# Shaping a minibinder for a Helotiales tautomerase-like protein

An aspartate projects from a helix in the middle of this binding site, with a glutamate to one side and an isoleucine to the other. The target is a tautomerase cis-CaaD-like domain-containing protein from Helotiales, and its partner is a 75-residue minibinder. Every structure and binding outcome described here is computed, not measured.

Target sequence: MPLLKFYTSPGQLTPAEKQDLATIFTAQYAKAMPAFFVDIVFHEVPEDSFFLGGKRTEGKFVRLTMEHIAINLAKEGERGEQMTKTFLGFVGEEFKNRFESRGWRWEFNIMDTDKKYWRLQGFEMPPLDSEAIKVWKTEQKASAWQ

Starting binder: MTFEELLARLRDIAENAPPEDHYNLGYQAINRYYDAGVIDDEAQDRFYPYNTMSKVKGPKDARRYLRIAIRELAR

Backbone model:
Amino acid sequence: MPLLKFYTSPGQLTPAEKQDLATIFTAQYAKAMPAFFVDIVFHEVPEDSFFLGGKRTEGKFVRLTMEHIAINLAKEGERGEQMTKTFLGFVGEEFKNRFESRGWRWEFNIMDTDKKYWRLQGFEMPPLDSEAIKVWKTEQKASAWQ
Amino acid sequence: MTFEELLARLRDIAENAPPEDHYNLGYQAINRYYDAGVIDDEAQDRFYPYNTMSKVKGPKDARRYLRIAIRELAR
Repeated sequence: MPLLKFYTSPGQLTPAEKQDLATIFTAQYAKAMPAFFVDIVFHEVPEDSFFLGGKRTEGKFVRLTMEHIAINLAKEGERGEQMTKTFLGFVGEEFKNRFESRGWRWEFNIMDTDKKYWRLQGFEMPPLDSEAIKVWKTEQKASAWQ
Repeated sequence: MTFEELLARLRDIAENAPPEDHYNLGYQAINRYYDAGVIDDEAQDRFYPYNTMSKVKGPKDARRYLRIAIRELAR
């Protein structure tokens, strides 16, 4: 948590570009959570299986789905809404800077998942403002908590 | 489009562009020359770790890291 799923054509992003994306996105999330929470997976989809507008993408489309554990941003009202807008702005700016000059299109979304249905190393997720999160961040691993 | 032109462009960015733009301009230049076949992914491997740090560390350190990235690319 979060889980980032990138969908691209084979070879569209080089290993160096993938590592750069992973570093930049992890650094952004790490402002608010332990870095080891960030899972990033790149799915290279065969050309005959990847379509936009009914046509093959031809290596010119990047799709990102971001699965977030519900961090109660909606319960924080305007502050939570502003944090979400700021984060979406960050993603849009990164994609624009990387892909616009290459003639690529992109699309992304956030999916919220209730934390009670999430497990990390078999543990339920502690609140982000808890002492347990401080322990997890210091140790860079999940552990038992109450 | 040549490798020496890429180096000249990157050096111009490091010396003359605002530090807050170093990461993005460096990234765009590398990708343009990669797409043109002038450099390969091994060149990206030499450049990106340091160019990434110009973003992560912020504008105060951006010139230093971009200069390092250029030195590694030119080796």

That aspartate is the target's D20, and the binder faces the site with helices 2 and 3. Each trial makes one replacement in the parent, meaning the best design so far.

## The middle of helix 2

What does Q28E do to a binder glutamine that hydrogen-bonds to the backbone of target N97? Predicted affinity is essentially unchanged, and the parent stays. The glutamate makes no lasting target contact, and binder N24 loses its hydrogen bond to N97. Binder N31 gains one to target E17, which may compensate.

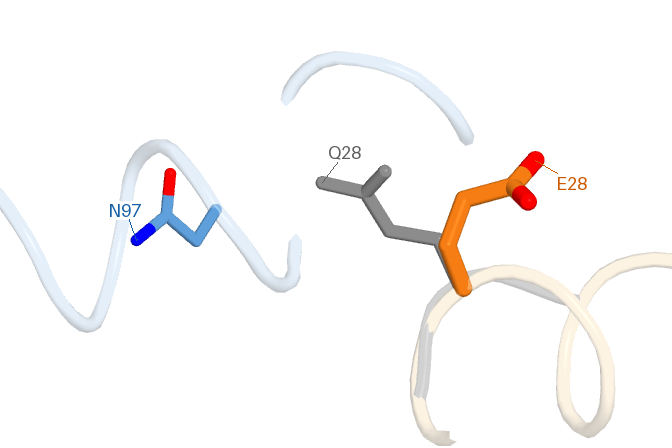
Q28E beside target N97, with the old side chain in gray, the new one in orange and the target's residues in blue. Here and below, any dashes link polar atoms that lie close in one sampled model; the text follows the consensus of the predictions, so the two can differ.

How does Y23H fare, given that the tyrosine hydrogen-bonds to target D20 and R98 and rests against I24? Predicted affinity increases greatly, and this variant becomes the parent. Histidine keeps the D20 bond and the I24 contact but lets go of R98. Binder Y27 and N31 now bond to target E17, and binder T52 settles against D20. The smaller polar ring probably lets its neighbors seat better while still serving the aspartate.

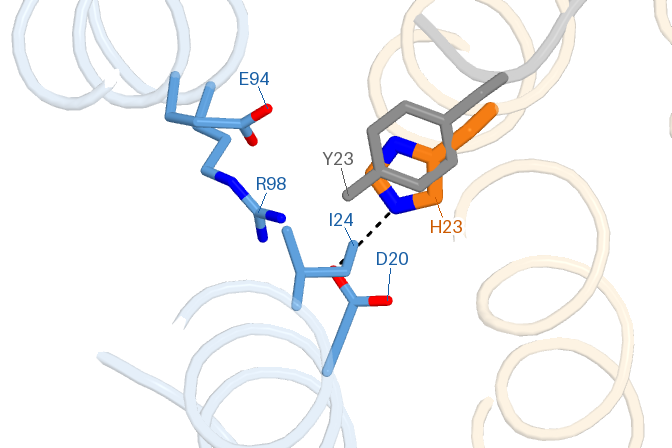
Y23H among target D20, I24, E94 and R98.

What if H23L puts leucine where histidine meets target D20 and I24? The variant scores far below the parent. Leucine only grazes target N97. Binder Y27 shifts toward target D20 and R98, both hydrogen bonds to E17 disappear, and binder Q28 releases N97. A side chain that cannot hydrogen-bond seems unable to hold this helix in register.

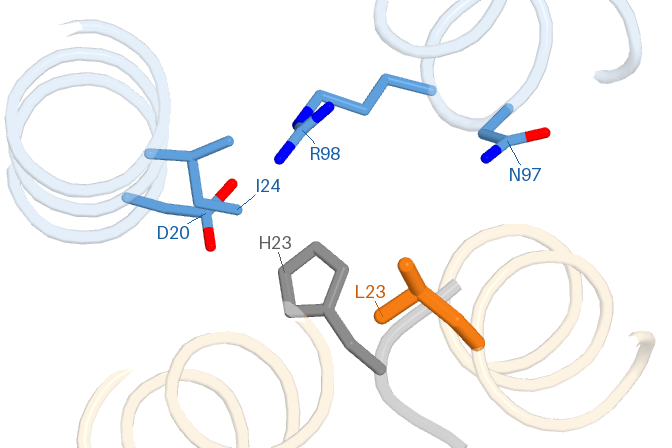
H23L with target D20, I24, N97 and R98.

And Q28L, which places leucine where glutamine bonds to the backbone of target N97? This replacement is predicted to destabilize the complex. Leucine merely brushes target N97, R98 and S101. Glutamate also gives up the backbone bond, without penalty, so the likelier problem is a greasy group in polar surroundings.

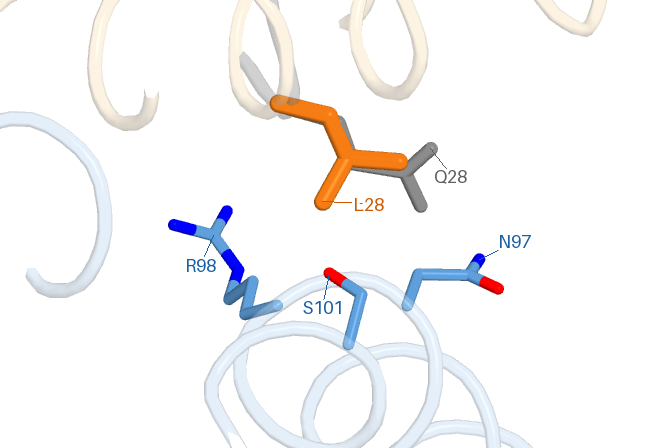
Q28L near target N97, R98 and S101.

Binder N24 lies against target N97, so what follows from N24M? It is predicted to be harmless, though no improvement, and is not kept. Methionine reaches both N97 and R98, but binder T52 eases away from target D20 and binder K55 loses its salt bridge to target E94. Gain and losses may cancel.

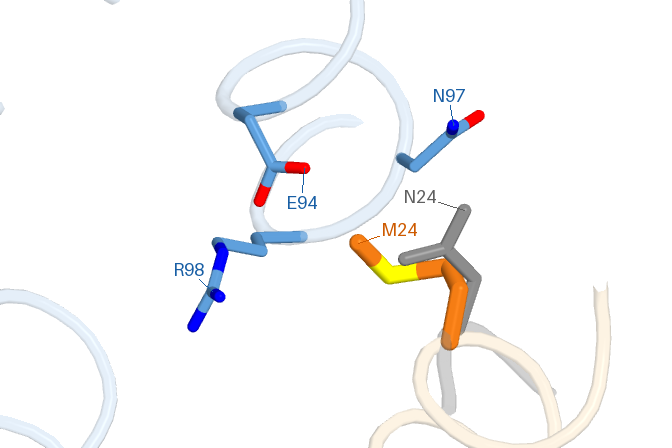
N24M alongside target E94, N97 and R98.

How does Q28R compare with the glutamine and its bond to the target's N97 backbone? It scores level with the parent, which stays. Arginine skims target N97 and S101, and binder T52 no longer presses on target D20. With either charge tolerated, this position appears to care more about polarity than about a particular bond.

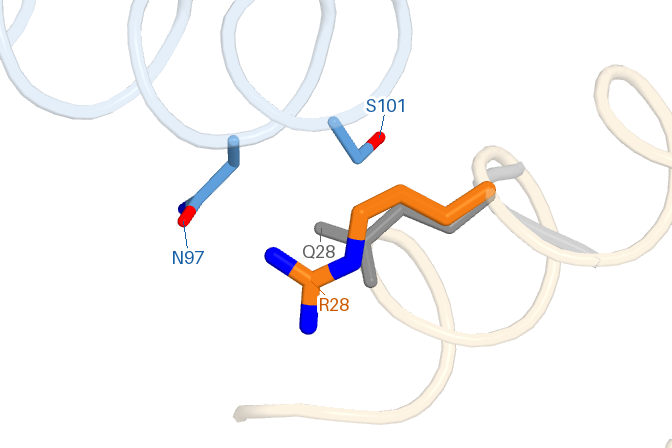
Q28R next to target N97 and S101.

## Helix 4 and the surroundings of target I24

Does I68R matter, when this helix 4 isoleucine has no consistent contact with the target? Predicted affinity holds steady, and isoleucine is retained. Arginine does not engage the target either, which plausibly explains the indifference.

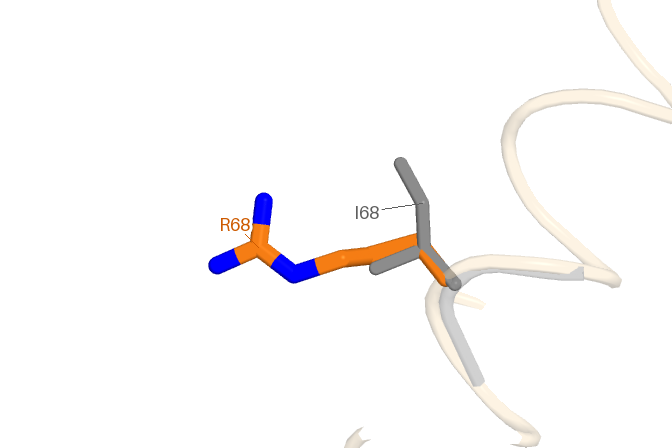
I68R, with no target residue near enough to be drawn.

What happens when H23T offers a small hydroxyl group in place of the ring touching target D20 and I24? Predicted affinity decreases sharply. Threonine finds no steady partner. Binder N24 gains hydrogen bonds to target E93 and N97, and binder Y27 to target R98, but the bonds to E17 and the N97 backbone vanish. Polarity alone seems insufficient, as threonine is probably too short to reach D20.

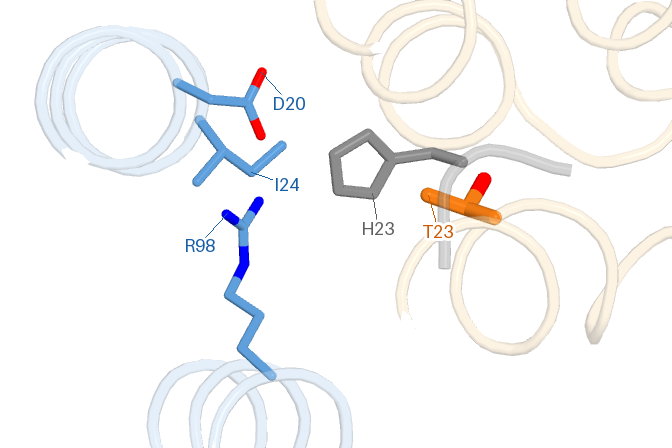
H23T with target D20, I24 and R98.

## Along helix 3

Binder K55 leans on target I24 and pairs with E94; what does K55R change? The prediction is about the same, so lysine stays. Arginine preserves both interactions, although it sits near the positive charge of target R98 and binder T52 loses its packing against D20. Either long, basic side chain appears adequate.

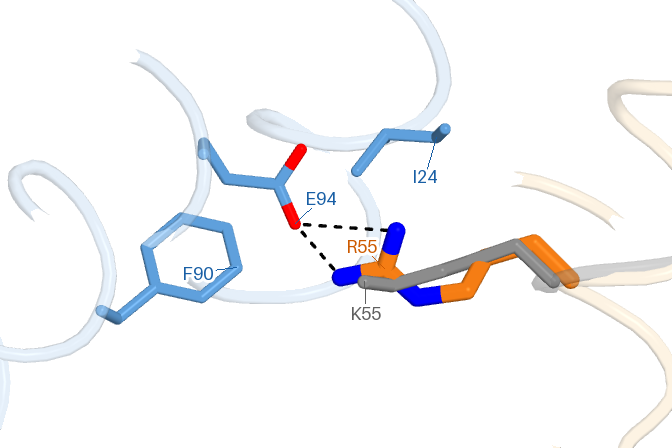
K55R among target I24, F90 and E94.

What is the effect of Q44M, at a glutamine that both touches and hydrogen-bonds to target T14? It is predicted to be very harmful. Methionine lies against target E17 instead. Binder H23 loses its bond to D20, and binder Y27 and N31 lose theirs to E17, while binder N24 gains one to N97. The glutamine's amide likely pins this end of the interface to the T14 loop, supporting the network further in.

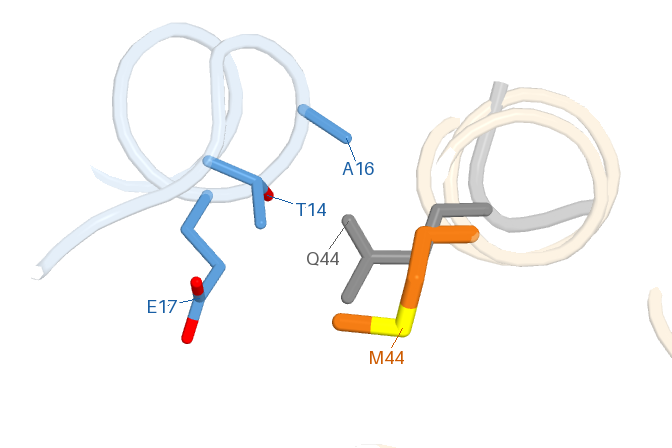
Q44M beside target T14, A16 and E17.

How does T52S fare, trimming a methyl group from a residue that hydrogen-bonds to target D20 and nestles against D20, T23 and I24? It scores below the parent. Serine keeps the hydrogen bond and the T23 contact but loses the other packing. This suggests that threonine's methyl group fills useful space.

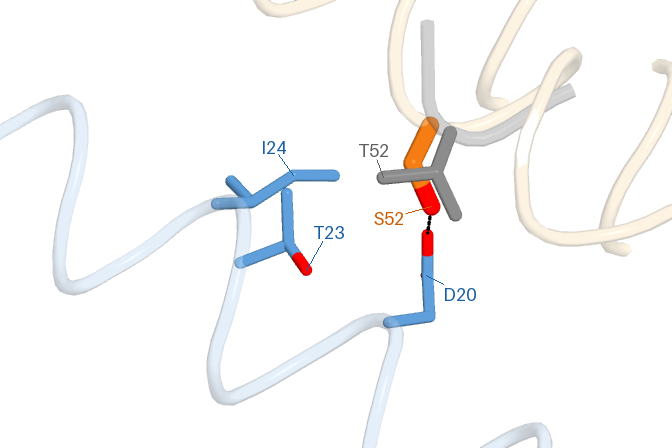
T52S with target D20, T23 and I24.

## Around target R102, E17 and A16

Binder D35 forms a salt bridge with target R102; what comes of D35P? It is predicted to destabilize the complex severely. The variant cannot be placed reliably on the target, so there are no contacts to interpret. Proline lacks a backbone amide hydrogen and may distort helix 2.

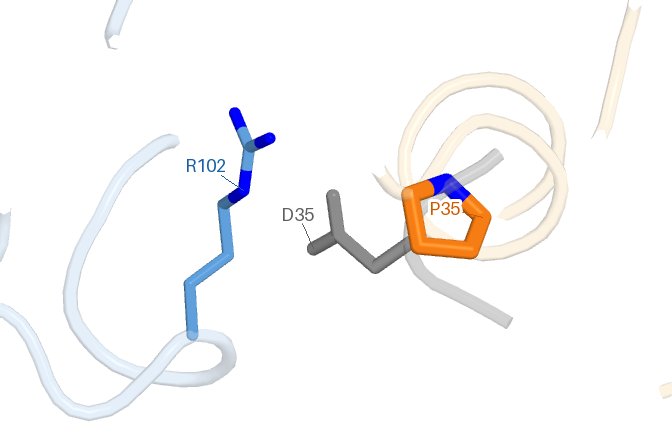
D35P overlaid on the parent's pose, near target R102.

What about D35N, which removes the charge from that same pairing with target R102? This one is predicted to be harmless, and the parent is unchanged. Asparagine hardly reaches R102 and binder N31 loses contact with it, while binder Y27 gains a hydrogen bond to it. The salt bridge itself therefore looks dispensable.

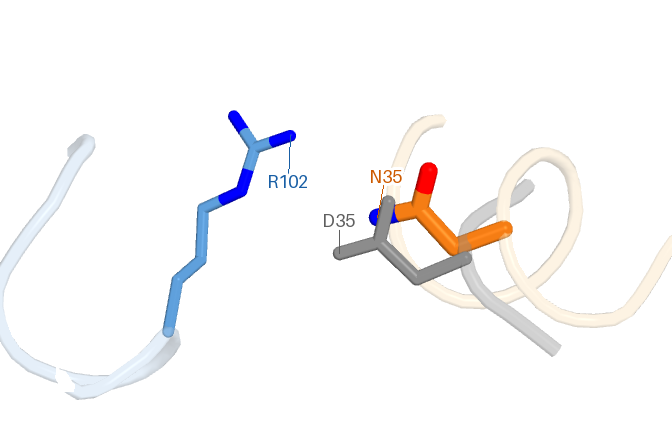
D35N next to target R102.

How does N31M affect a position that hydrogen-bonds to target E17 and touches R102? It is predicted to stabilize the complex and joins H23 in the new parent. Methionine lies against both E17 and R102, and binder Y27 gains a bond to R102. Binder Y48 loses its packing against E17, as T52 does against D20. Charged side chains have hydrocarbon stems, and covering them may be worth more than the lost hydrogen bond.

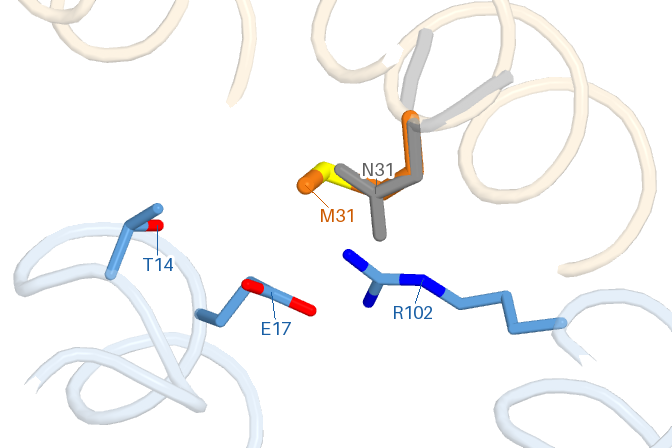
N31M among target T14, E17 and R102.

What if D35G removes the side chain that pairs with target R102 altogether? The variant scores far below the parent, and no trustworthy bound arrangement emerges. Since asparagine is tolerated, lost charge is an unlikely explanation. Glycine, like proline, is a poor helix former, which points to the backbone.

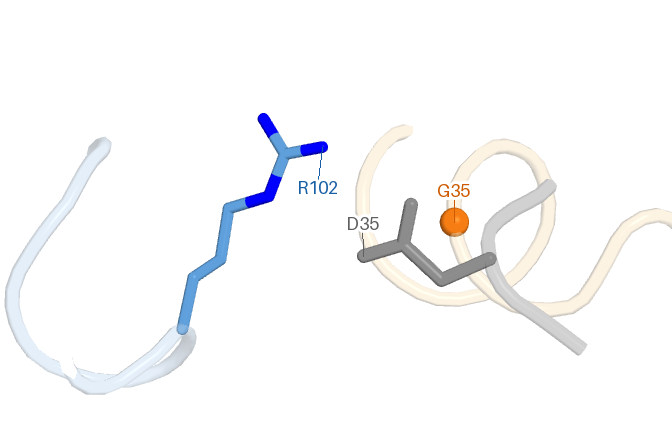
D35G superimposed on the parent's pose, beside target R102.

Binder Y48 now rests against target A16 and D20; how does Y48M compare? It is predicted to be helpful and is carried forward. Methionine keeps both contacts, and binder Y27 and T52 close in on D20, although Y27 gives up its bond to R102. A slimmer, flexible side chain may allow a closer fit around the aspartate.

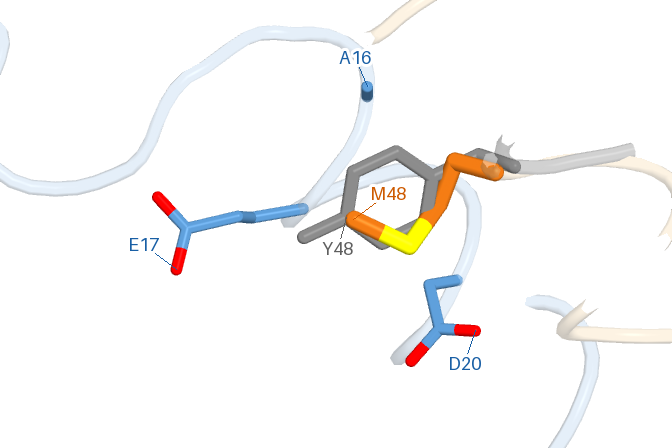
Y48M with target A16, E17 and D20.

## The whole interface

The best design carries Y23H/N31M/Y48M. It scores far above the starting binder, and its interface is predicted with confidence.

Its sequence: MTFEELLARLRDIAENAPPEDHHNLGYQAIMRYYDAGVIDDEAQDRFMPYNTMSKVKGPKDARRYLRIAIRELAR

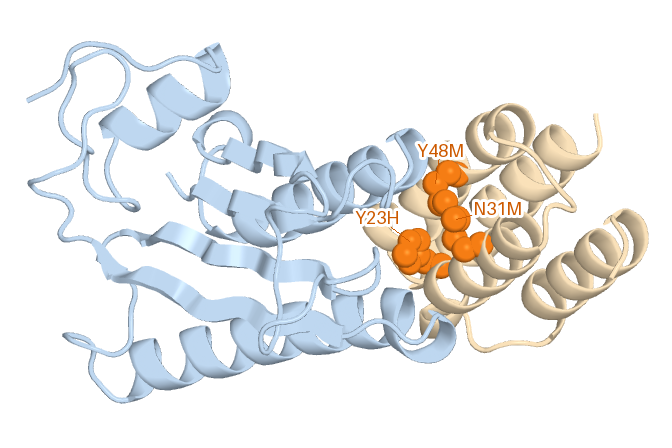
The whole complex, with the target in pale blue, the binder in pale orange and the side chains of Y23H/N31M/Y48M as orange spheres.

The predictions favor a binder that surrounds target D20 with hydrogen bonds and close packing. Histidine at binder position 23 and threonine at 52 each bond to D20 while touching I24. Glutamine at 44 holds target T14, and binder Y27, never varied here, bonds to target E17. Methionines at 31 and 48 suit the nonpolar parts of target E17, R102, A16 and D20.

There is more freedom elsewhere in the binder: polar residues of either charge at 28, asparagine or methionine at 24, lysine or arginine at 55, and aspartate or asparagine at 35. The predictions argue most strongly against side chains that give up the hydrogen bonds to D20 at position 23 or to T14 at position 44, and against proline or glycine at 35. Leucine at 28 and serine at 52 carry smaller but clear predicted costs.